# Mutating a Minibinder Against a MarR Regulator

A lone proline sits among the strand residues at one side of this binding site, across from a helical surface of charged, polar and hydrophobic side chains. The target is a MarR family transcriptional regulator from Rhodospirillales, possibly just one domain of it.

Target sequence: MADVKGGPNPLFLREEELRQAMELLFFAYRDFTGEPDQILADYGFGRAHHRVIYFVGRNPGITVSELLAILRITKQSLSRVLSQLVADGFITQRPGLRDRRQRLLDLTDKGRELENKLTEQQRVRIARAYRSAGAEAVEGFRTVLINIIDAADRGRFDRPELAGRPAAAKTPPTKTAGRR

Starting binder: SAEAMRSFLDWAEEIVRELEASGDPNNRRVGRILRRKIEDMRRKLDEGATDEDYRAFYRGFAKALDLQ

The two are predicted to dock like this:
Amino acid sequence: MADVKGGPNPLFLREEELRQAMELLFFAYRDFTGEPDQILADYGFGRAHHRVIYFVGRNPGITVSELLAILRITKQSLSRVLSQLVADGFITQRPGLRDRRQRLLDLTDKGRELENKLTEQQRVRIARAYRSAGAEAVEGFRTVLINIIDAADRGRFDRPELAGRPAAAKTPPTKTAGRR
Amino acid sequence: SAEAMRSFLDWAEEIVRELEASGDPNNRRVGRILRRKIEDMRRKLDEGATDEDYRAFYRGFAKALDLQ
Repeated sequence: MADVKGGPNPLFLREEELRQAMELLFFAYRDFTGEPDQILADYGFGRAHHRVIYFVGRNPGITVSELLAILRITKQSLSRVLSQLVADGFITQRPGLRDRRQRLLDLTDKGRELENKLTEQQRVRIARAYRSAGAEAVEGFRTVLINIIDAADRGRFDRPELAGRPAAAKTPPTKTAGRR
Repeated sequence: SAEAMRSFLDWAEEIVRELEASGDPNNRRVGRILRRKIEDMRRKLDEGATDEDYRAFYRGFAKALDLQ
């Protein structure tokens, strides 16, 4: 398959396979993102609220600038969603200790409860699919997705396990807010 | 808390400046509405804002952005 001398595309690179991959990504996204919609509607919230709640929960103390970089939405759109979440008691915000222009975000206990409720069925859905597919397929899925996302975001998904050896044994792990 | 609200108001000032500079007259109007809300909230902070003042501000700010 790797023969450069006029070798055909592997079967997995044929046009039909690539189009099926595009459609699978759409249907998977459509179906798993739809599961929390009723819960969100009960609060007058939408999927943007869920995304904000999720990434703030995953990154305690995240700055507004860092959150904008993840979500790739406008300042105005984030401000609208964030104001609603703060008003309803799901998120707190505070100025940065070293840079008062930064706004640091955290979930409240109420926000953590909502985040868990919103993702519970999504986690169950993913776990069921993983159990059915098996570990080798899960590793392949992870590899494919990492190569689809923008290179700038790939480091978010580094695995200590894939690092294998403690090449970083010279530097203990620390939380680093200063990483770009 | 009062410090958290002041931080938000500073951020909101950036949004208001963008709206006020917009070529779209509706955006400029929304910007002026938001600026007044910011000014009112700063006065309330100076006077001793209550928890309800904070919640009312956040709700009003979000609602005004829906006018775009």

The binder has 68 residues and meets the target through helices 1 and 3. Every structure and outcome here is a computed prediction, untested by experiment.

## Trial 1: R55Q/F61I

In binder helix 3, R55 grazes target A87, and F61 brushes S79 and S83. After these mutations, how well does it bind?

Result: Probably less well than the start, by prediction. No reliable pose emerges, and such light contacts leave the loss unexplained.

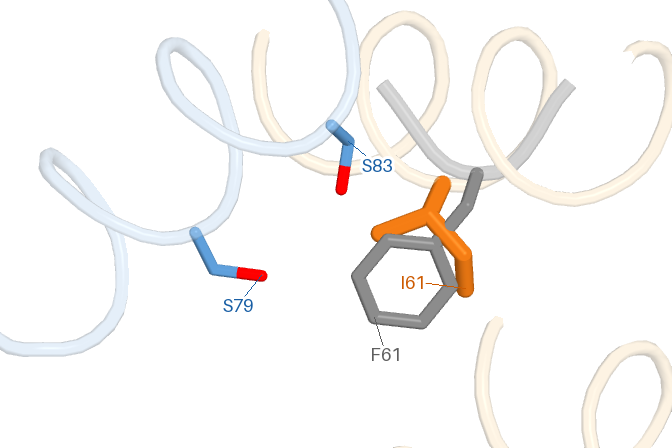
F61I beside target S79 and S83, with the old side chain gray, the new one orange and target residues blue. Throughout, dashed lines are the polar contacts of just the one model drawn; some don't hold up in repeat predictions, and the text doesn't count them.

## Trial 2: I15P/R59I

Binder I15, in helix 1, rests against target K75 and Q76, while R59, in helix 3, forms a salt bridge with D88. Is this variant stronger than the start, or weaker?

Result: Much weaker, as modelled, with no dependable pose. Proline may disrupt the helix, and isoleucine cannot pair with an acid.

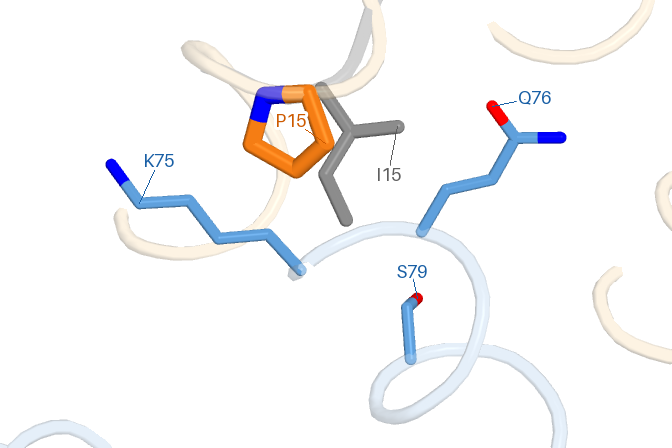
I15P beside target K75, Q76 and S79.

## Trial 3: Y58R/D66L

In binder helix 3, Y58 covers target S83, V86 and A87 and hydrogen-bonds to Q93; D66 pairs with R80. Is binding better, or not?

Result: Not; it is predicted to be far worse. The pose becomes uncertain, perhaps because flexible arginine cannot replace a broad ring.

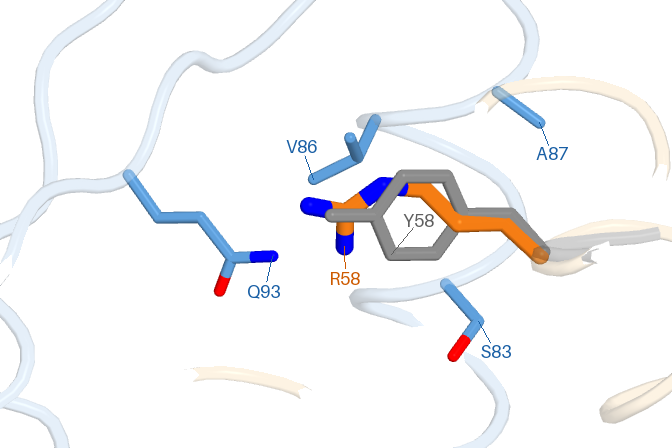
Y58R, overlaid on the earlier pose, beside target S83, V86, A87 and Q93.

## Trial 4: W11Q/Q68S

Binder W11, in helix 1, lies against target V64, K75 and R103, and terminal Q68 hydrogen-bonds to Q76. How does binding fare?

Result: Far less well, in the prediction, and without a trustworthy pose. Glutamine offers little of tryptophan's nonpolar surface, though Q68S may contribute.

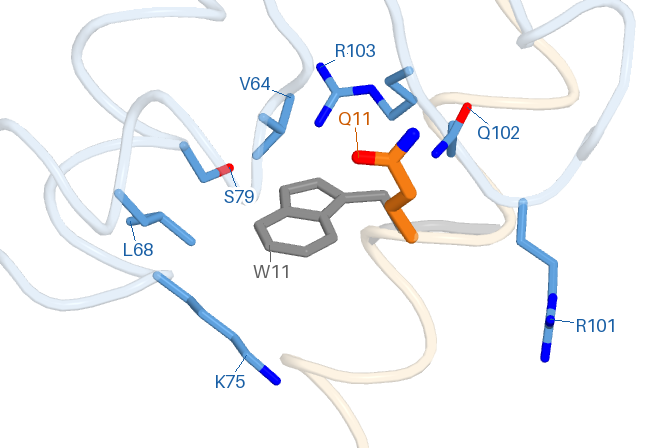
W11Q, overlaid on the earlier pose, beside target V64, K75, S79 and R103.

## Trial 5: A2P/W11L

Binder A2 has no steady target contact, while W11 meets target V64, K75 and R103. Stronger or weaker?

Result: Predicted weaker, again with an uncertain pose. The loss is milder than with W11Q/Q68S, so leucine may preserve some hydrophobic character, but the partner mutations differ.

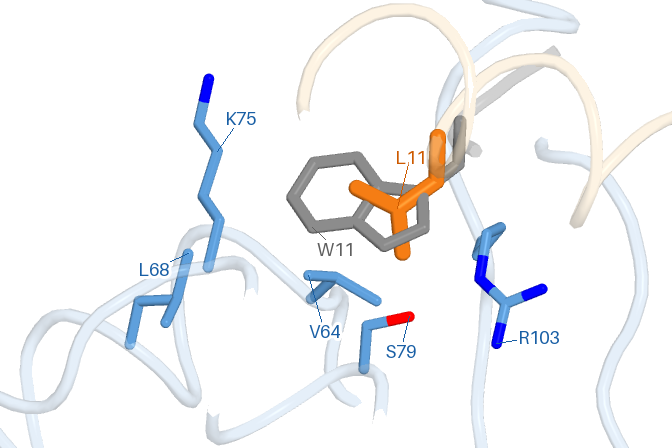
W11L beside target V64, K75, S79 and R103.

## Trial 6: N27R/L34A

Both residues belong to binder helix 2, and neither steadily touches the target. Does binding improve?

Result: Yes, predicted binding is far better, and both mutations carry forward. Binder R27 only grazes target Q76, and A34 makes no lasting contact. Elsewhere, binder W11 gains target L78, L65 gains Q76, and A4's backbone hydrogen-bonds to Q93, while F8 leaves R103. The helices may settle differently, but neither mutation's own contacts explain the gain.

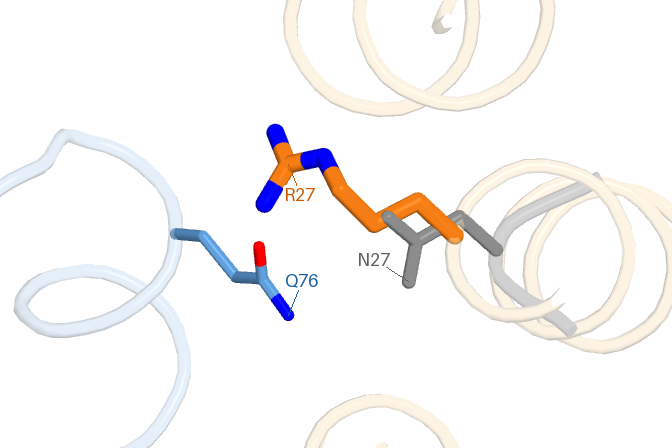
N27R beside target Q76.

## Trial 7: E14L/L19K

In binder helix 1, E14 now lightly touches target K75 and R103, and L19 leans on Q76. How well does the variant bind?

Result: Probably far less well than the best design so far; the model finds no convincing pose. Removing an acid and adding a base plausibly clashes with this positive patch.

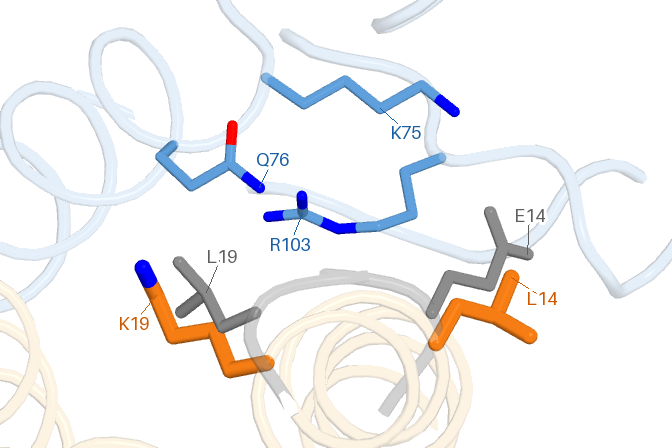
E14L/L19K beside target K75, Q76 and R103.

## Trial 8: A4F/D66Y

Binder A4 nestles against target Q93, hydrogen-bonding through its backbone, and D66 pairs with R80. A stronger binder, or a weaker one?

Result: A much weaker one is predicted, with no reliable pose. Phenylalanine may be too bulky for so close an approach, though D66Y could share the blame.

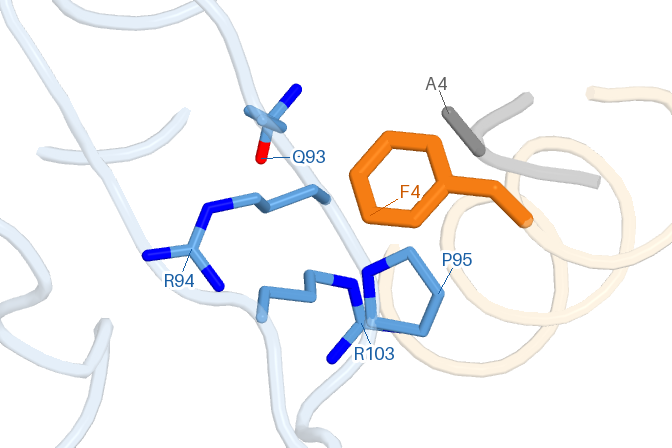
A4F beside target Q93, R94, P95 and R103.

## Trial 9: I15L/Q68T

Binder I15 contacts target K75 and Q76, and Q68 hydrogen-bonds to Q76. Is binding better?

Result: No, computed binding is far worse. Binder L15 keeps both neighbours, but T68 scarcely reaches target Q76. Binder W11 loses target L78 as F8 regains R103, suggesting that small shape changes shift helix 1.

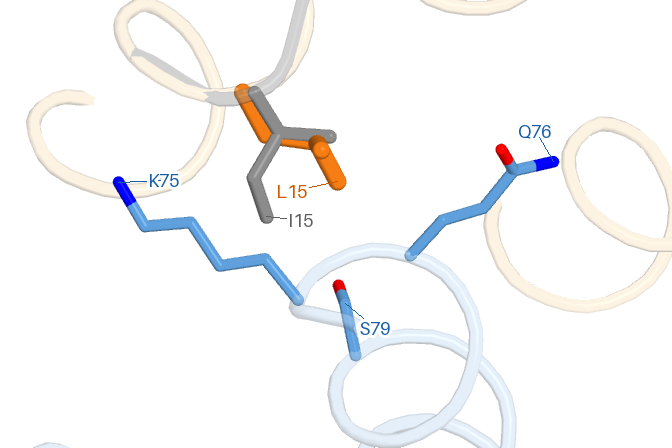
I15L beside target K75, Q76 and S79.

## Trial 10: F8A/L19E

In helix 1, binder F8 rests on target Q93, and L19 on Q76. What happens to binding?

Result: It is expected to fall sharply. Binder E19 and E18 gain hydrogen bonds to target Q76, but A8 only skims Q93 and R103. Binder W11, A62 and L65 lose target L78, Q84 and Q76, respectively. The new polar bonds apparently cannot repay the lost packing.

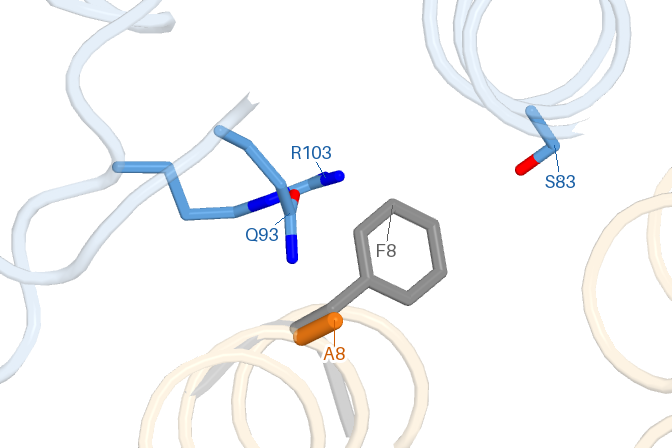
F8A beside target S83, Q93 and R103.

## Trial 11: E18D/L65A

Binder E18, in helix 1, pairs with target K75; L65, in helix 3, spans Q76, S79 and R80. Stronger, or weaker?

Result: Weaker, as modelled. Binder D18 loses steady contact, A65 keeps only target R80, and A62 leaves Q84. Both replacements seem too short.

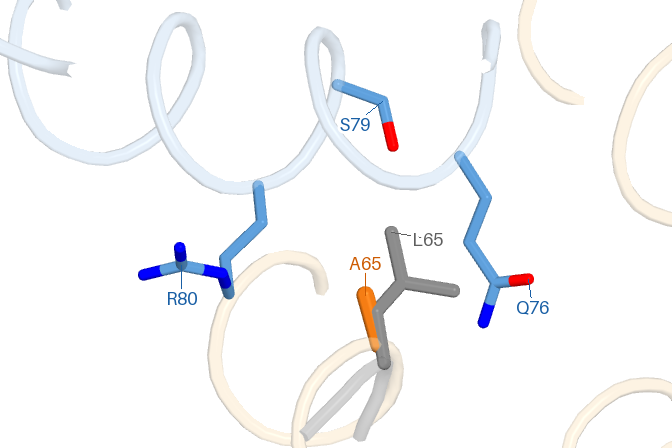
L65A beside target Q76, S79 and R80.

## Trial 12: S7Q/L65K

Binder S7, in helix 1, sits against target P95, and L65 against Q76, S79 and R80. Is this an improvement?

Result: No, the prediction is far worse and the pose doubtful. Glutamine may crowd the proline, and lysine puts positive charge near target R80.

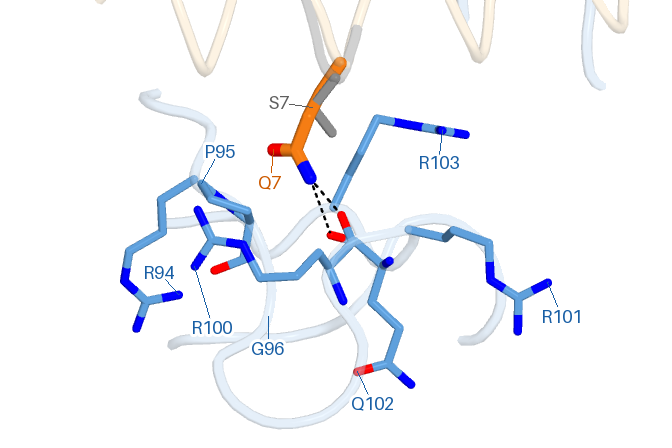
S7Q beside target R94, P95, R100 and R103.

## Trial 13: I15A/L65W

Binder I15 and L65 both touch target Q76, with I15 also reaching K75, and L65 reaching S79 and R80. How well does this variant bind?

Result: Far less well, by prediction, with no settled pose. Alanine may leave a gap while tryptophan overfills its space.

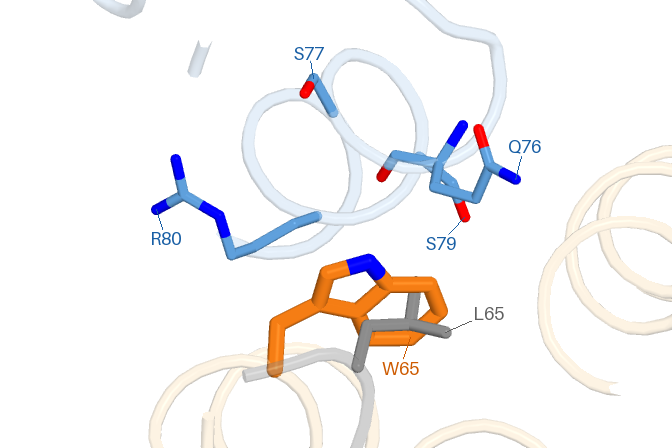
L65W beside target Q76, S77, S79 and R80.

## Trial 14: E18A/R27K

Binder E18 forms a salt bridge with target K75, and R27 grazes Q76. Stronger than the best design so far, or weaker?

Result: Much weaker in the model. Neither new residue holds a target contact. The lost bridge may matter, but trial 11 loses it at less cost, so arginine may help more than its faint contact suggests.

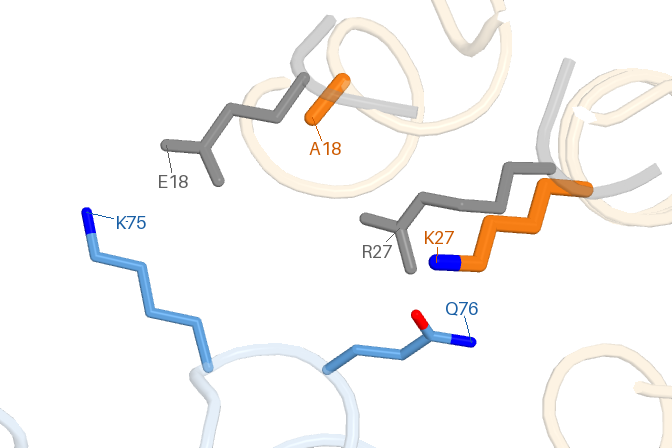
E18A/R27K beside target K75 and Q76.

## Trial 15: V16A/Q68L

Binder V16, in helix 1, has no steady target contact, and Q68 hydrogen-bonds to target Q76. Is binding better, or not?

Result: Better, the model predicts, and both mutations are kept. Binder L68 lies against target Q76, which L65 releases, while A16 stays out of contact. Packing seems able to replace the hydrogen bond, perhaps because leucine has the reach that serine and threonine lack. V16A may also contribute.

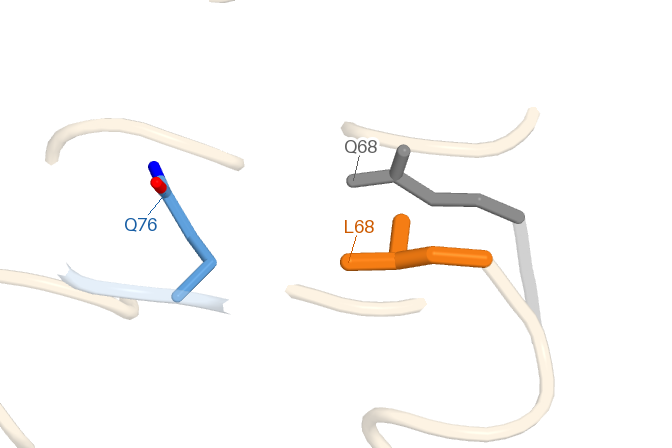
Binder Q68L beside target Q76.

## Trial 16: E3Q/E14D

In helix 1, binder E3 rests on target P95, and E14 now pairs with K75. How does binding fare?

Result: It is predicted to be far poorer. Binder Q3 keeps target P95 and hydrogen-bonds to R100, but D14 loses steady contact. Binder S7 also loses a backbone hydrogen bond to target R103, and L19 leaves Q76. As at position 18, aspartate appears too short to reach the lysine.

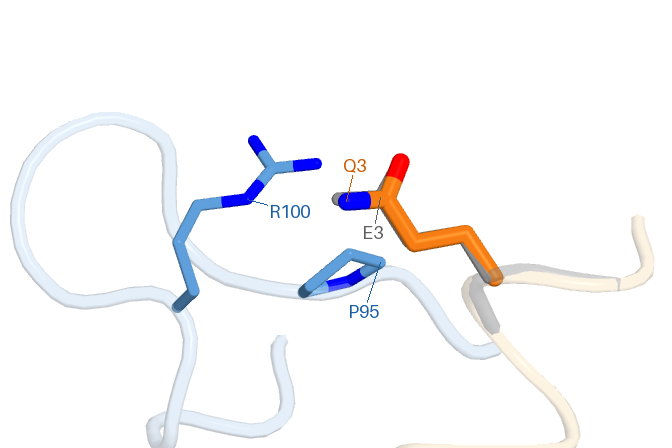
E3Q beside target P95 and R100.

## Trial 17: F61Y/D66K

Binder F61 brushes target S79 and S83, and D66 forms a salt bridge with R80. Stronger or weaker?

Result: Stronger, as computed, and both mutations carry forward. Binder Y61 presses on both serines and hydrogen-bonds to target S79, while K66 lies along R80. Binder Y58 gains a backbone hydrogen bond to target S83, and L65 trades S79 for Q76. The added hydroxyl plausibly suits the serines, though its effect is not isolated. The R80 salt bridge appears dispensable.

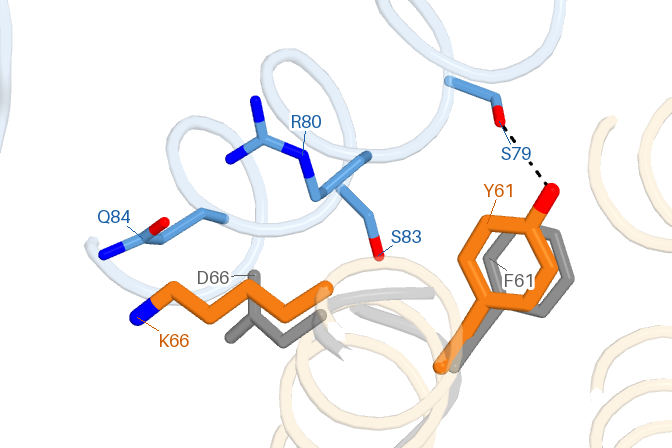
F61Y/D66K beside target S79, R80, S83 and Q84.

## Trial 18: F8H/R55F

Binder F8 rests on target Q93, and R55 grazes A87. Does binding improve?

Result: No, it is predicted to be far worse. Binder H8 hydrogen-bonds to target S83, F55 still only grazes A87, and L65 regains S79. However, binder Y58 loses its hydrogen bonds to target S83 and Q93, and R59 its bridge to D88. Histidine may disturb the tyrosine's network by competing for the serine.

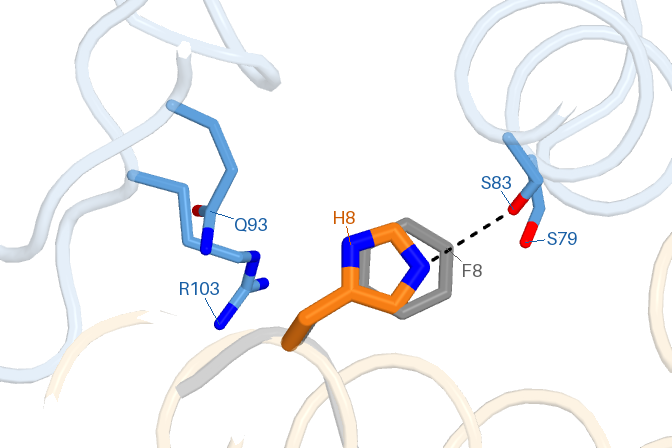
F8H beside target S79, S83, Q93 and R103.

## The resulting design

The best design overall comes from trial 17 and carries V16A/N27R/L34A/F61Y/D66K/Q68L. Its interface is confidently modelled, and its predicted binding far exceeds that of the start.

Final binder: SAEAMRSFLDWAEEIARELEASGDPNRRRVGRIARRKIEDMRRKLDEGATDEDYRAFYRGYAKALKLL

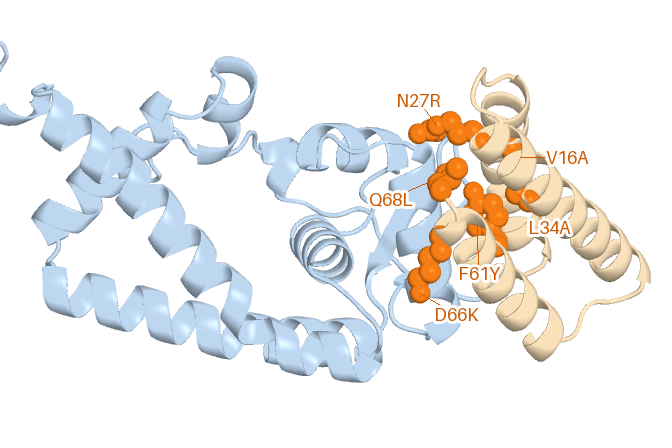
The final complex, with the target pale blue, the binder pale orange and side chains that differ from the start as orange spheres.

## What this target wants

Because mutations come in pairs, individual preferences remain inferences. The predictions favor aromatic anchors: binder W11 against target V64, L78, S79, L82 and R103; F8 against Q93; Y58 across S83, V86, A87 and Q93; and Y61 at S79 and S83. Medium aliphatic side chains, binder I15, L65 and L68, suit the surface around target Q76, while small A4 and S7 fit beside Q93 and P95.

Charged partners need reach: binder E14 and E18 for target K75, E3 for R100, and R59 for D88. Target R80 can do without an acid. The predictions also favor keeping the helix 2 pair R27 and A34, despite little direct contact.

They argue against shortening the glutamates, shrinking the aromatic anchors, adding bulk at binder positions 4, 7 or 65, placing proline mid-helix, or gaining a hydrogen bond at the expense of the packing around it.